Designing a minibinder against a bacterial 4-vinyl reductase domain protein

The target was a bacterial 4-vinyl reductase (4VR) domain-containing protein, possibly a single domain of it.

Target sequence: MSLKRDFSLDNETFRHYLNDHAVVMHSHHYLALITKLAEDLGDIGGPQLLRDIVEESMLPIFNDYIEKNGLTTPLQKINVGKEYYSVYGLGKIKIGGTEAGGEACLVRSHIDEGWIRKWGPYSKPINHFTCGFVAAMFSAAFGKPAKSYIVTETEGMAVNGNEGTFSVTLT

Starting binder sequence: DDDDDDDEDEAEEALEKLMEALLNRTNPEALIAFIEKYFDGEDFDFVNIAVRLLKAIAERMGLI

Co-folded model of the target and the binder:
Amino acid sequence: MSLKRDFSLDNETFRHYLNDHAVVMHSHHYLALITKLAEDLGDIGGPQLLRDIVEESMLPIFNDYIEKNGLTTPLQKINVGKEYYSVYGLGKIKIGGTEAGGEACLVRSHIDEGWIRKWGPYSKPINHFTCGFVAAMFSAAFGKPAKSYIVTETEGMAVNGNEGTFSVTLT
Amino acid sequence: DDDDDDDEDEAEEALEKLMEALLNRTNPEALIAFIEKYFDGEDFDFVNIAVRLLKAIAERMGLI
């Protein structure tokens, strides 16, 4: 099941679009730096802020695709976010579950690899961006508002280089 | 095209300096000006995620 990939360039502004939403090419440094900022500000809730902002940003994009393409099954809907993750160059993610929650496994990770390259391994999971992304995938798949799912990174690729794992729970 | 040497280093350095300013809780007017100048709020864009994070942090710190 393949995501429709309507890439365009606006010749007036030189913005790139994917399925009518603006995108920009960036290095893994930018997302690693954003992640570092959030992690370093744990005392004021930086990780939660990052998760929330990512979820809020992604949920409308997933819902727009689902609606415009008439997707009807949870399997079709969850696959939207999986394909967007790859098309954005964020990595390779496996995901599954039901309305009650599920799991995700991150086989390749732009963010974790950028973190490791810049700062080396870390003492705990750091991929808050993907936590928010996965929460949006589940909310879109099951027709729920943002913050319906808690996503926890249960094993972090930045910790030991192994595949990252995520647990998804309905609130 | 091949800007990963100079331009990428300059952008990374600017972000690191902004992170240091936020962590030291200094110069909130510069932070507000940066947010207002570069915020594009309507579409998905990883740059917009960074700008929104910076704004949310500034609010929690009481800078805005």

None of these binders was made or tested, and every structure and binding effect described here is a prediction.

The predicted binding outcome for the binder mutations p.Asp45Val/p.Arg60Val, compared with the starting design, was a gain. The start had no reliable placement on the target, whereas the variant settled with Val45 against target Ile61 and Val60 against target Ile44. Both mutations, in the binder's third helix, replaced a charge with a greasy side chain, which plausibly suited those isoleucines. The variant became the current lead.

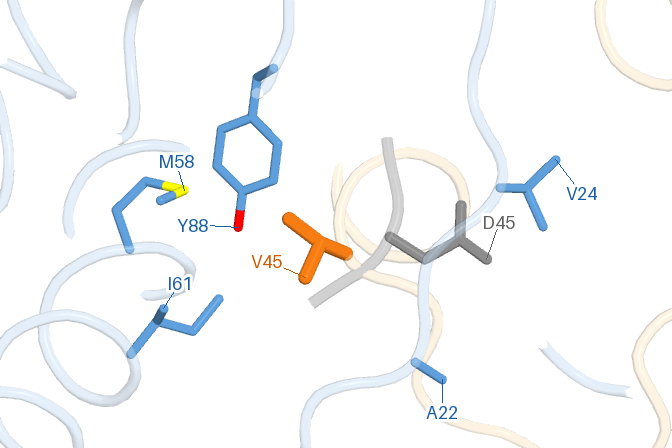
Position 45 of the binder in p.Asp45Val, with the old side chain gray, the new one orange, and target residues including Met58, Ile61 and Tyr88 blue. Only one of the repeated predictions is pictured each time, with dashes for its possible hydrogen bonds; the description keeps to bonds found in a majority of the models.

Carrying p.Asp1Ala/p.Ala11Val/p.Arg52Asp, the binder was predicted to attach about as firmly as the current lead, which was retained. Position 1 made no lasting contact, and position 11 only grazed target Tyr30 in either form. Asp52 still lay against target Ile53 but gave up the arginine's salt bridge to Glu56 and hydrogen bond to Ser57, suggesting that these polar links were dispensable.

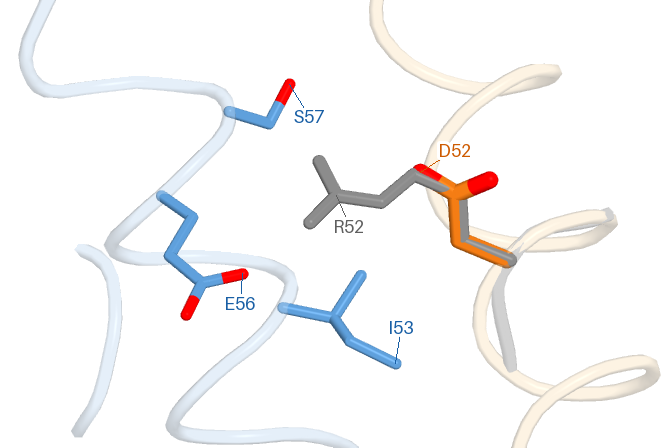
The p.Arg52Asp mutation beside target Ile53, Glu56 and Ser57.

There was reason to expect that p.Glu12Gln/p.Glu42Phe/p.Val60Lys left binding much the same, so the current lead stayed. In the first helix, Gln12 lost the glutamate's hydrogen bond to target Ser27 and its packing on His29, Tyr30 and Leu33. Loop residue Phe42 touched target Arg15 without the former salt bridge. Lys60 lay along target Ile44 and Leu49, as the hydrocarbon stem of a lysine can.

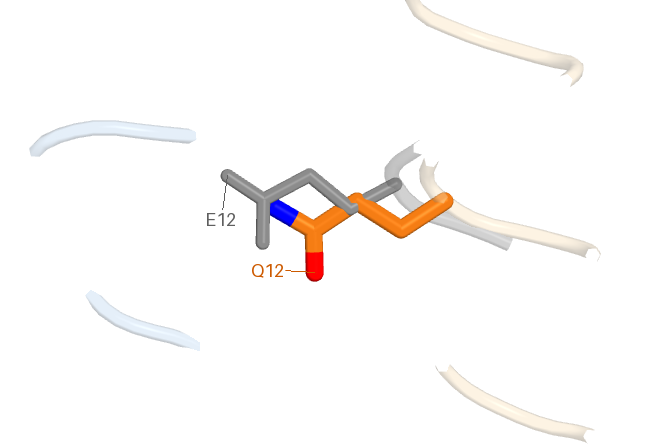
The p.Glu12Gln mutation, with the old binder laid onto the new pose and no target residue near enough to draw.

Against the current lead, the computed outcome for p.Asp6Ser/p.Phe46Asn was a loss, and the pair was dropped. The variant could not be placed with confidence. Asp6 had made no regular contact, but Phe46 had nestled against target His26, Tyr88 and Phe129. Putting a small polar amide into that aromatic setting was the likelier cause.

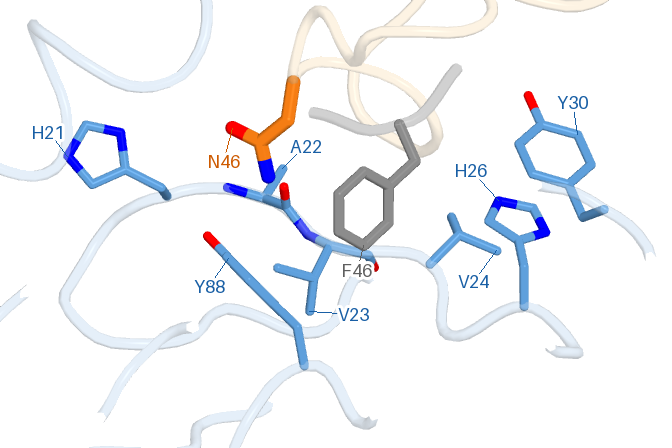
The p.Phe46Asn variant laid onto the earlier design's pose, near target residues including His26, Tyr30 and Tyr88.

With p.Ala50Leu/p.Ile57Lys, the binder was predicted to hold less firmly than the current lead, and neither mutation was kept. Again no dependable pose emerged. Ala50 had sat against target Ile34, and Ile57 against Leu37 and Leu41. Leucine may have crowded the first spot, or lysine may have brought an unpaired charge into the second.

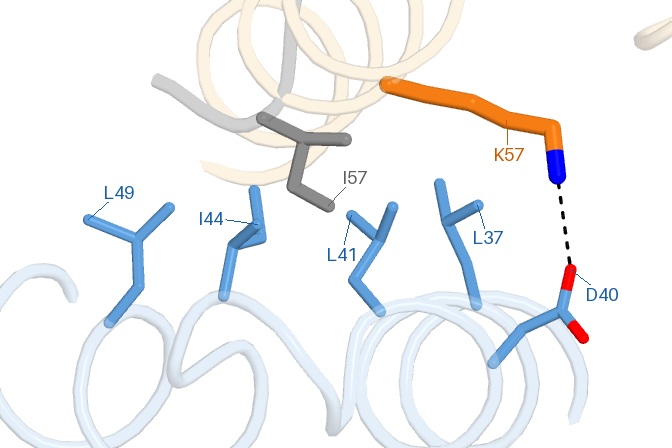
The p.Ile57Lys mutation near target Leu37, Asp40, Leu41, Ile44 and Leu49.

The single mutation p.Phe46Leu was expected to make binding neither stronger nor weaker, and the current lead was unchanged. Leucine kept the packing on target His26 and Phe129, although the Tyr88 contact and a backbone hydrogen bond to Tyr30 disappeared. Taken with the asparagine variant, this suggested that position 46 needed hydrophobic bulk but not necessarily a ring.

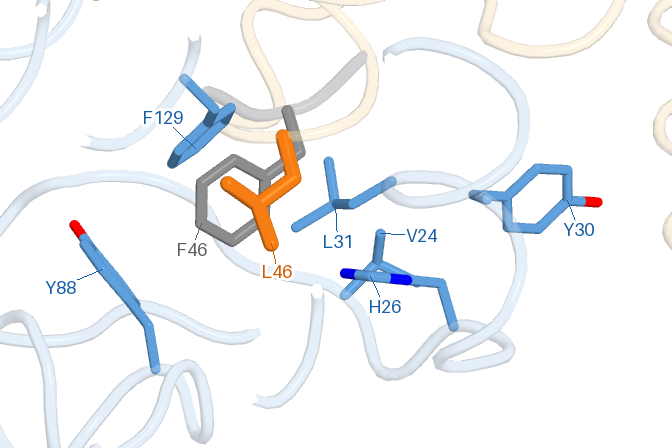
The p.Phe46Leu mutation among target residues including His26, Tyr30, Tyr88 and Phe129.

For p.Asp6Asn/p.Leu15Gln/p.Arg52Tyr, the predicted outcome was a large loss relative to the current lead, and the variant was discarded. Its placement was uncertain. Leu15 had packed on target Tyr30 and Ile34, a surface poorly suited to polar glutamine. Position 6 lay outside the interface and Arg52 had been replaceable before, so suspicion fell on Gln15, though a clash from the bulky tyrosine could not be excluded.

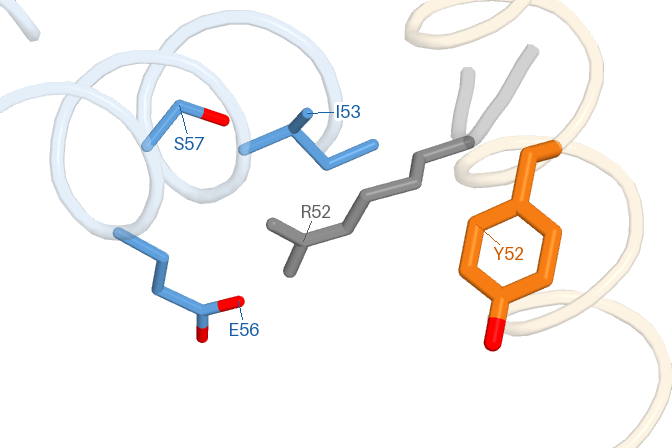
The p.Arg52Tyr variant laid onto the earlier design's pose, beside target Ile53, Glu56 and Ser57.

Carrying p.Leu53Phe, the binder was predicted to attach more firmly, and this variant became the current lead. Leu53, in the third helix, had touched target Leu49, Leu50 and Ile53. The phenylalanine kept Leu49 and Leu50 and also reached Ile34, Leu37, Ala38 and Gly46. Because the mutation came alone, the gain was its own, probably from filling a hydrophobic pocket between target helices that leucine had left partly empty.

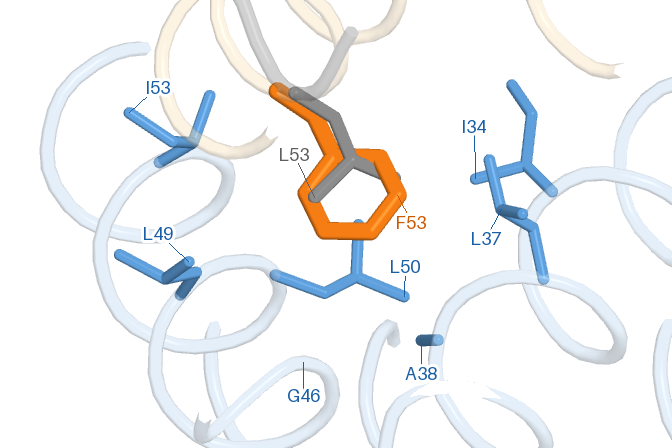
The p.Leu53Phe mutation amid target Ile34, Leu37, Ala38, Gly46, Leu49, Leu50 and Ile53.

There was reason to expect that p.Leu15Phe/p.Met61Leu strengthened binding, and the variant took over as the current lead. The contacts did not explain this. Leu15 had touched target Tyr30, whereas Phe15 had no consistent partner in this model, and Leu61 kept the methionine's contact with target Ile44 but lost Leu41.

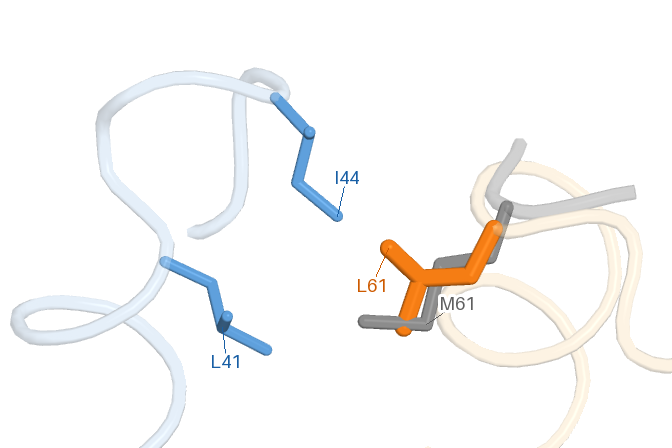
The p.Met61Leu mutation beside target Leu41 and Ile44.

The modelled binding outcome for p.Met19Thr/p.Ala56Glu was a loss, leaving the current lead in place. Met19, in the first helix, had stretched across target Leu33, Ile34 and Leu37, but the shorter threonine reached only Leu37. Glu56 pressed on target Leu49 and Ile53, which alanine had only brushed. Reduced hydrophobic cover and a carboxylate on a greasy surface were both plausible costs.

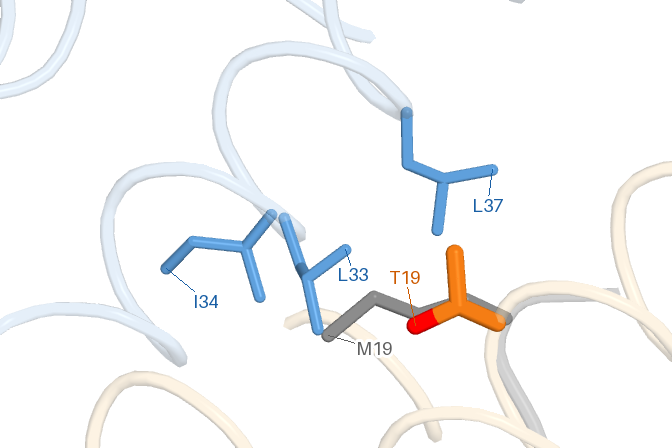
The p.Met19Thr mutation facing target Leu33, Ile34 and Leu37.

With p.Glu12Gln/p.Asp40Ala/p.Val45Asp, the binder was predicted to attach far less firmly than the current lead, and the set was rejected. No convincing pose remained. Glu12 had rested on target Tyr30, and loop residue Asp40 had no stable partner. Val45 had packed on target Ile61 and shared a backbone hydrogen bond with Ala22. Since Gln12 had been tolerated earlier, the restored charge at 45 was the main suspect.

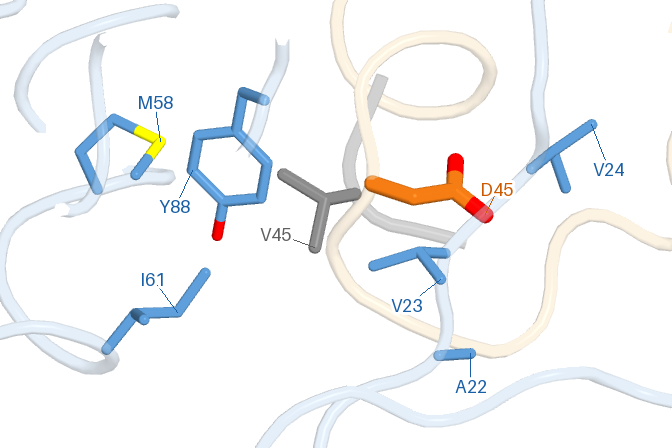
The p.Val45Asp mutation near target Ala22, Val23, Val24, Met58, Ile61 and Tyr88.

The combination p.Ala11Val/p.Val45Asp/p.Ile57Leu was expected to make binding much weaker than in the current lead, and it was set aside. Position 11 stayed clear of the target. Asp45 lost target Ile61 and the backbone bond to Ala22, lying instead against Ala22 and Val23. Leu57 kept target Leu41 but traded Ile44 for Leu37 and Leu49. The aspartate looked the worst chemical match, although the leucine may have contributed.

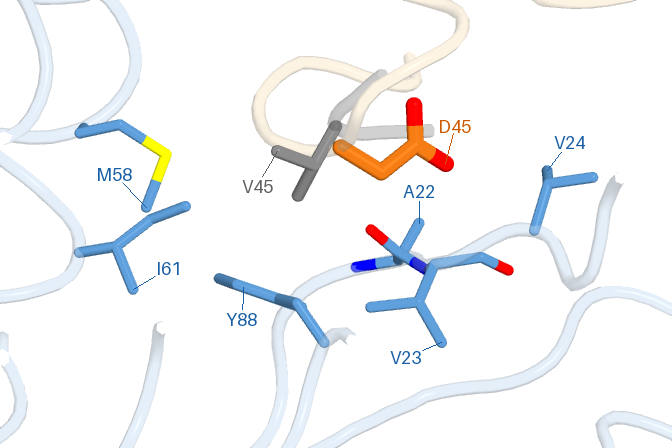
The p.Val45Asp mutation of this variant, with target residues including Ala22, Val23 and Ile61.

Compared with the current lead, p.Glu12Asp gave a predicted loss and was not kept. Glu12 had packed on target Tyr30, and the shorter aspartate hydrogen-bonded to it instead. The charge was unchanged and glutamine had been tolerated in one variant, so side-chain length may have mattered. Neither the new hydrogen bond nor new salt bridges elsewhere made up the difference.

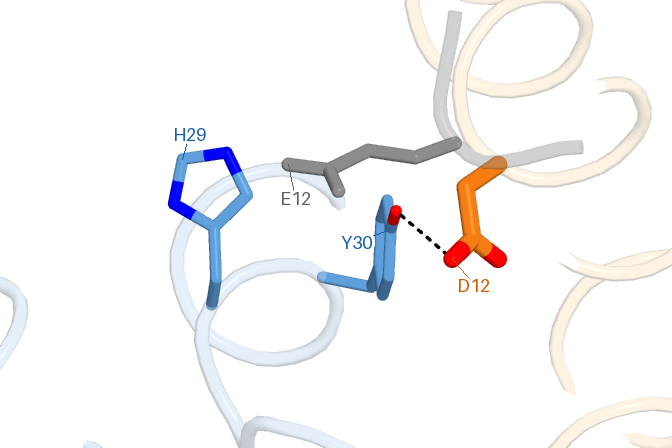
The p.Glu12Asp mutation beside target His29 and Tyr30.

Carrying p.Val45Asp alone, the binder was predicted to hold less firmly, and the current lead kept its valine. Asp45 left target Ile61 for Val24 and lost the backbone bond to Ala22, while the neighboring binder residue Phe44 shifted onto Ile61. This isolated a cost for aspartate, probably that of burying a charge among nonpolar residues. The larger losses in the combined variants suggested that their other mutations had added to it.

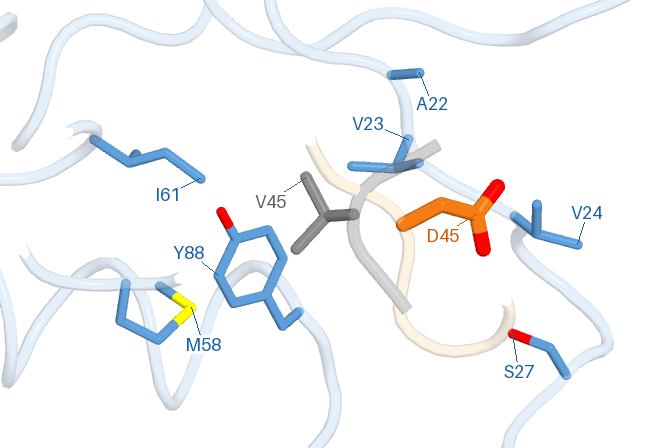
The lone p.Val45Asp mutation, with target residues including Ala22, Val24 and Ile61.

There was reason to expect that p.Phe44Asn/p.Phe46Leu/p.Asn48Arg made binding stronger, and the variant became the current lead. Loop residue Phe44 had touched target Arg15, Ala22, Val23 and Val24, while Asn44 kept only Val23. Leu46 retained target Tyr88, Leu90 and Phe129 and exchanged His26 for Ser27 and Leu31. Arg48 just grazed target Ile61, where asparagine had made no lasting contact. In the first helix, Glu8 gained target His26 and Phe15 gained Leu33. The binder may have reseated more comfortably, but no single mutation could be credited, and Leu46 alone had been neutral in an earlier background.

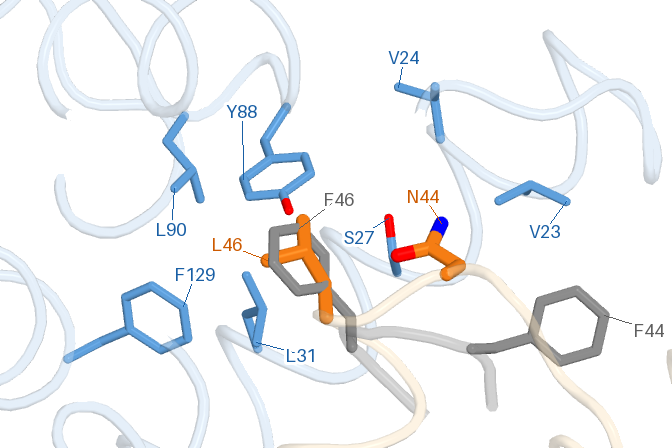
The p.Phe46Leu and p.Phe44Asn mutations, with target residues including Val23, Ser27, Leu31, Tyr88 and Phe129.

The predicted outcome for p.Asp43Gly/p.Phe53His was a large loss against the current lead, so both were dropped. Gly43 only skimmed target Ala22, from a loop position that had made no steady contact. His53 hydrogen-bonded to the backbone of target Gly46 but lost Ile34 and Leu37. A smaller, polar ring probably filled the hydrophobic pocket poorly, though glycine could also have loosened the loop.

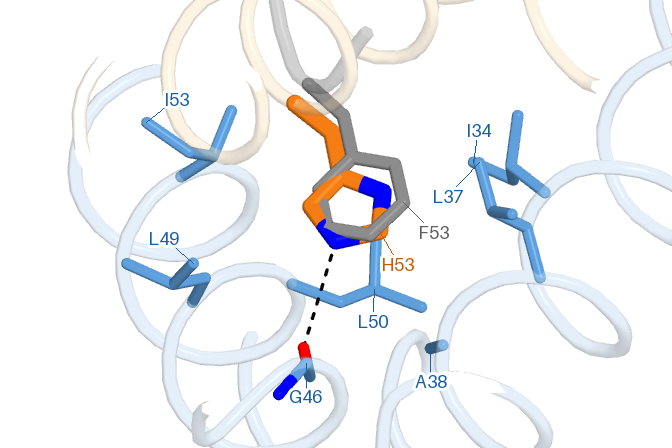
The p.Phe53His mutation amid target residues including Ile34, Leu37, Gly46 and Leu49.

With p.Val47Leu, the binder was predicted to attach about as firmly as the current lead, which was retained. Leu47 kept target Ser27 and added Tyr30, but binder Val45 lost target Met58 and binder Leu46 lost Phe129. The gains and losses may simply have offset one another.

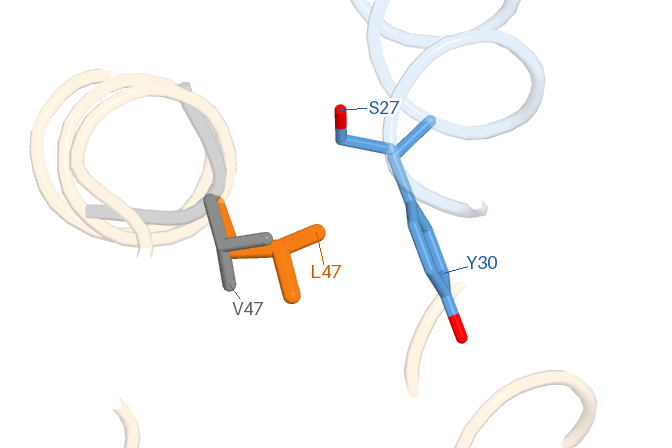
The p.Val47Leu mutation beside target Ser27 and Tyr30.

The best design overall carried p.Leu15Phe/p.Phe44Asn/p.Asp45Val/p.Phe46Leu/p.Asn48Arg/p.Leu53Phe/p.Arg60Val/p.Met61Leu. It was predicted to bind far better than the start, with a confidently modelled interface.

Final binder sequence: DDDDDDDEDEAEEAFEKLMEALLNRTNPEALIAFIEKYFDGEDNVLVRIAVRFLKAIAEVLGLI

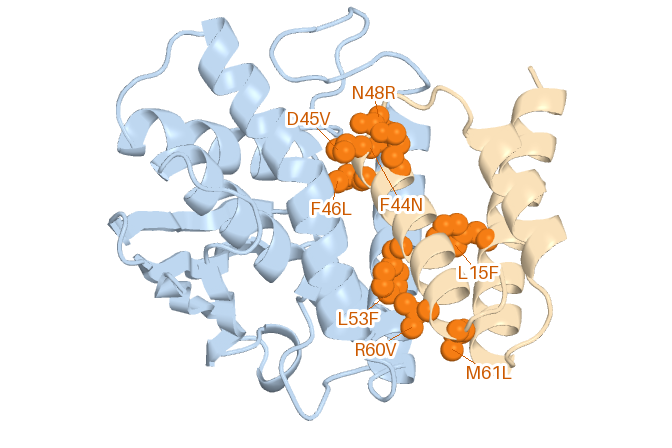
The whole final complex, with the target pale blue, the binder pale orange and side chains that differ from the start shown as orange spheres.

The predictions favored a binder that covered the target's hydrophobic helical surface, mainly with its third helix. The clearest preferences were phenylalanine at binder position 53, among target Ile34, Leu37, Ala38, Leu49 and Leu50, and valine over aspartate at 45, against target Met58, Ile61 and Tyr88. Position 46 accepted leucine or phenylalanine beside target Tyr88 and Phe129. With less direct evidence, the models favored alanine at 50 and nonpolar side chains at 57, 60 and 61, over target Leu41, Ile44 and Leu49, although 60 also tolerated lysine.

From the first helix, the predictions favored large hydrophobic residues at 15 and 19, across target Tyr30, Leu33, Ile34 and Leu37, and glutamate over aspartate at 12. The polar contacts of binder Arg52 appeared optional. The changes to avoid were those that put polar or charged groups at binder positions 15, 19, 45, 46, 53 or 57, though only at 45 was such a change tried alone. In these models, a new hydrogen bond did not compensate for lost hydrophobic packing.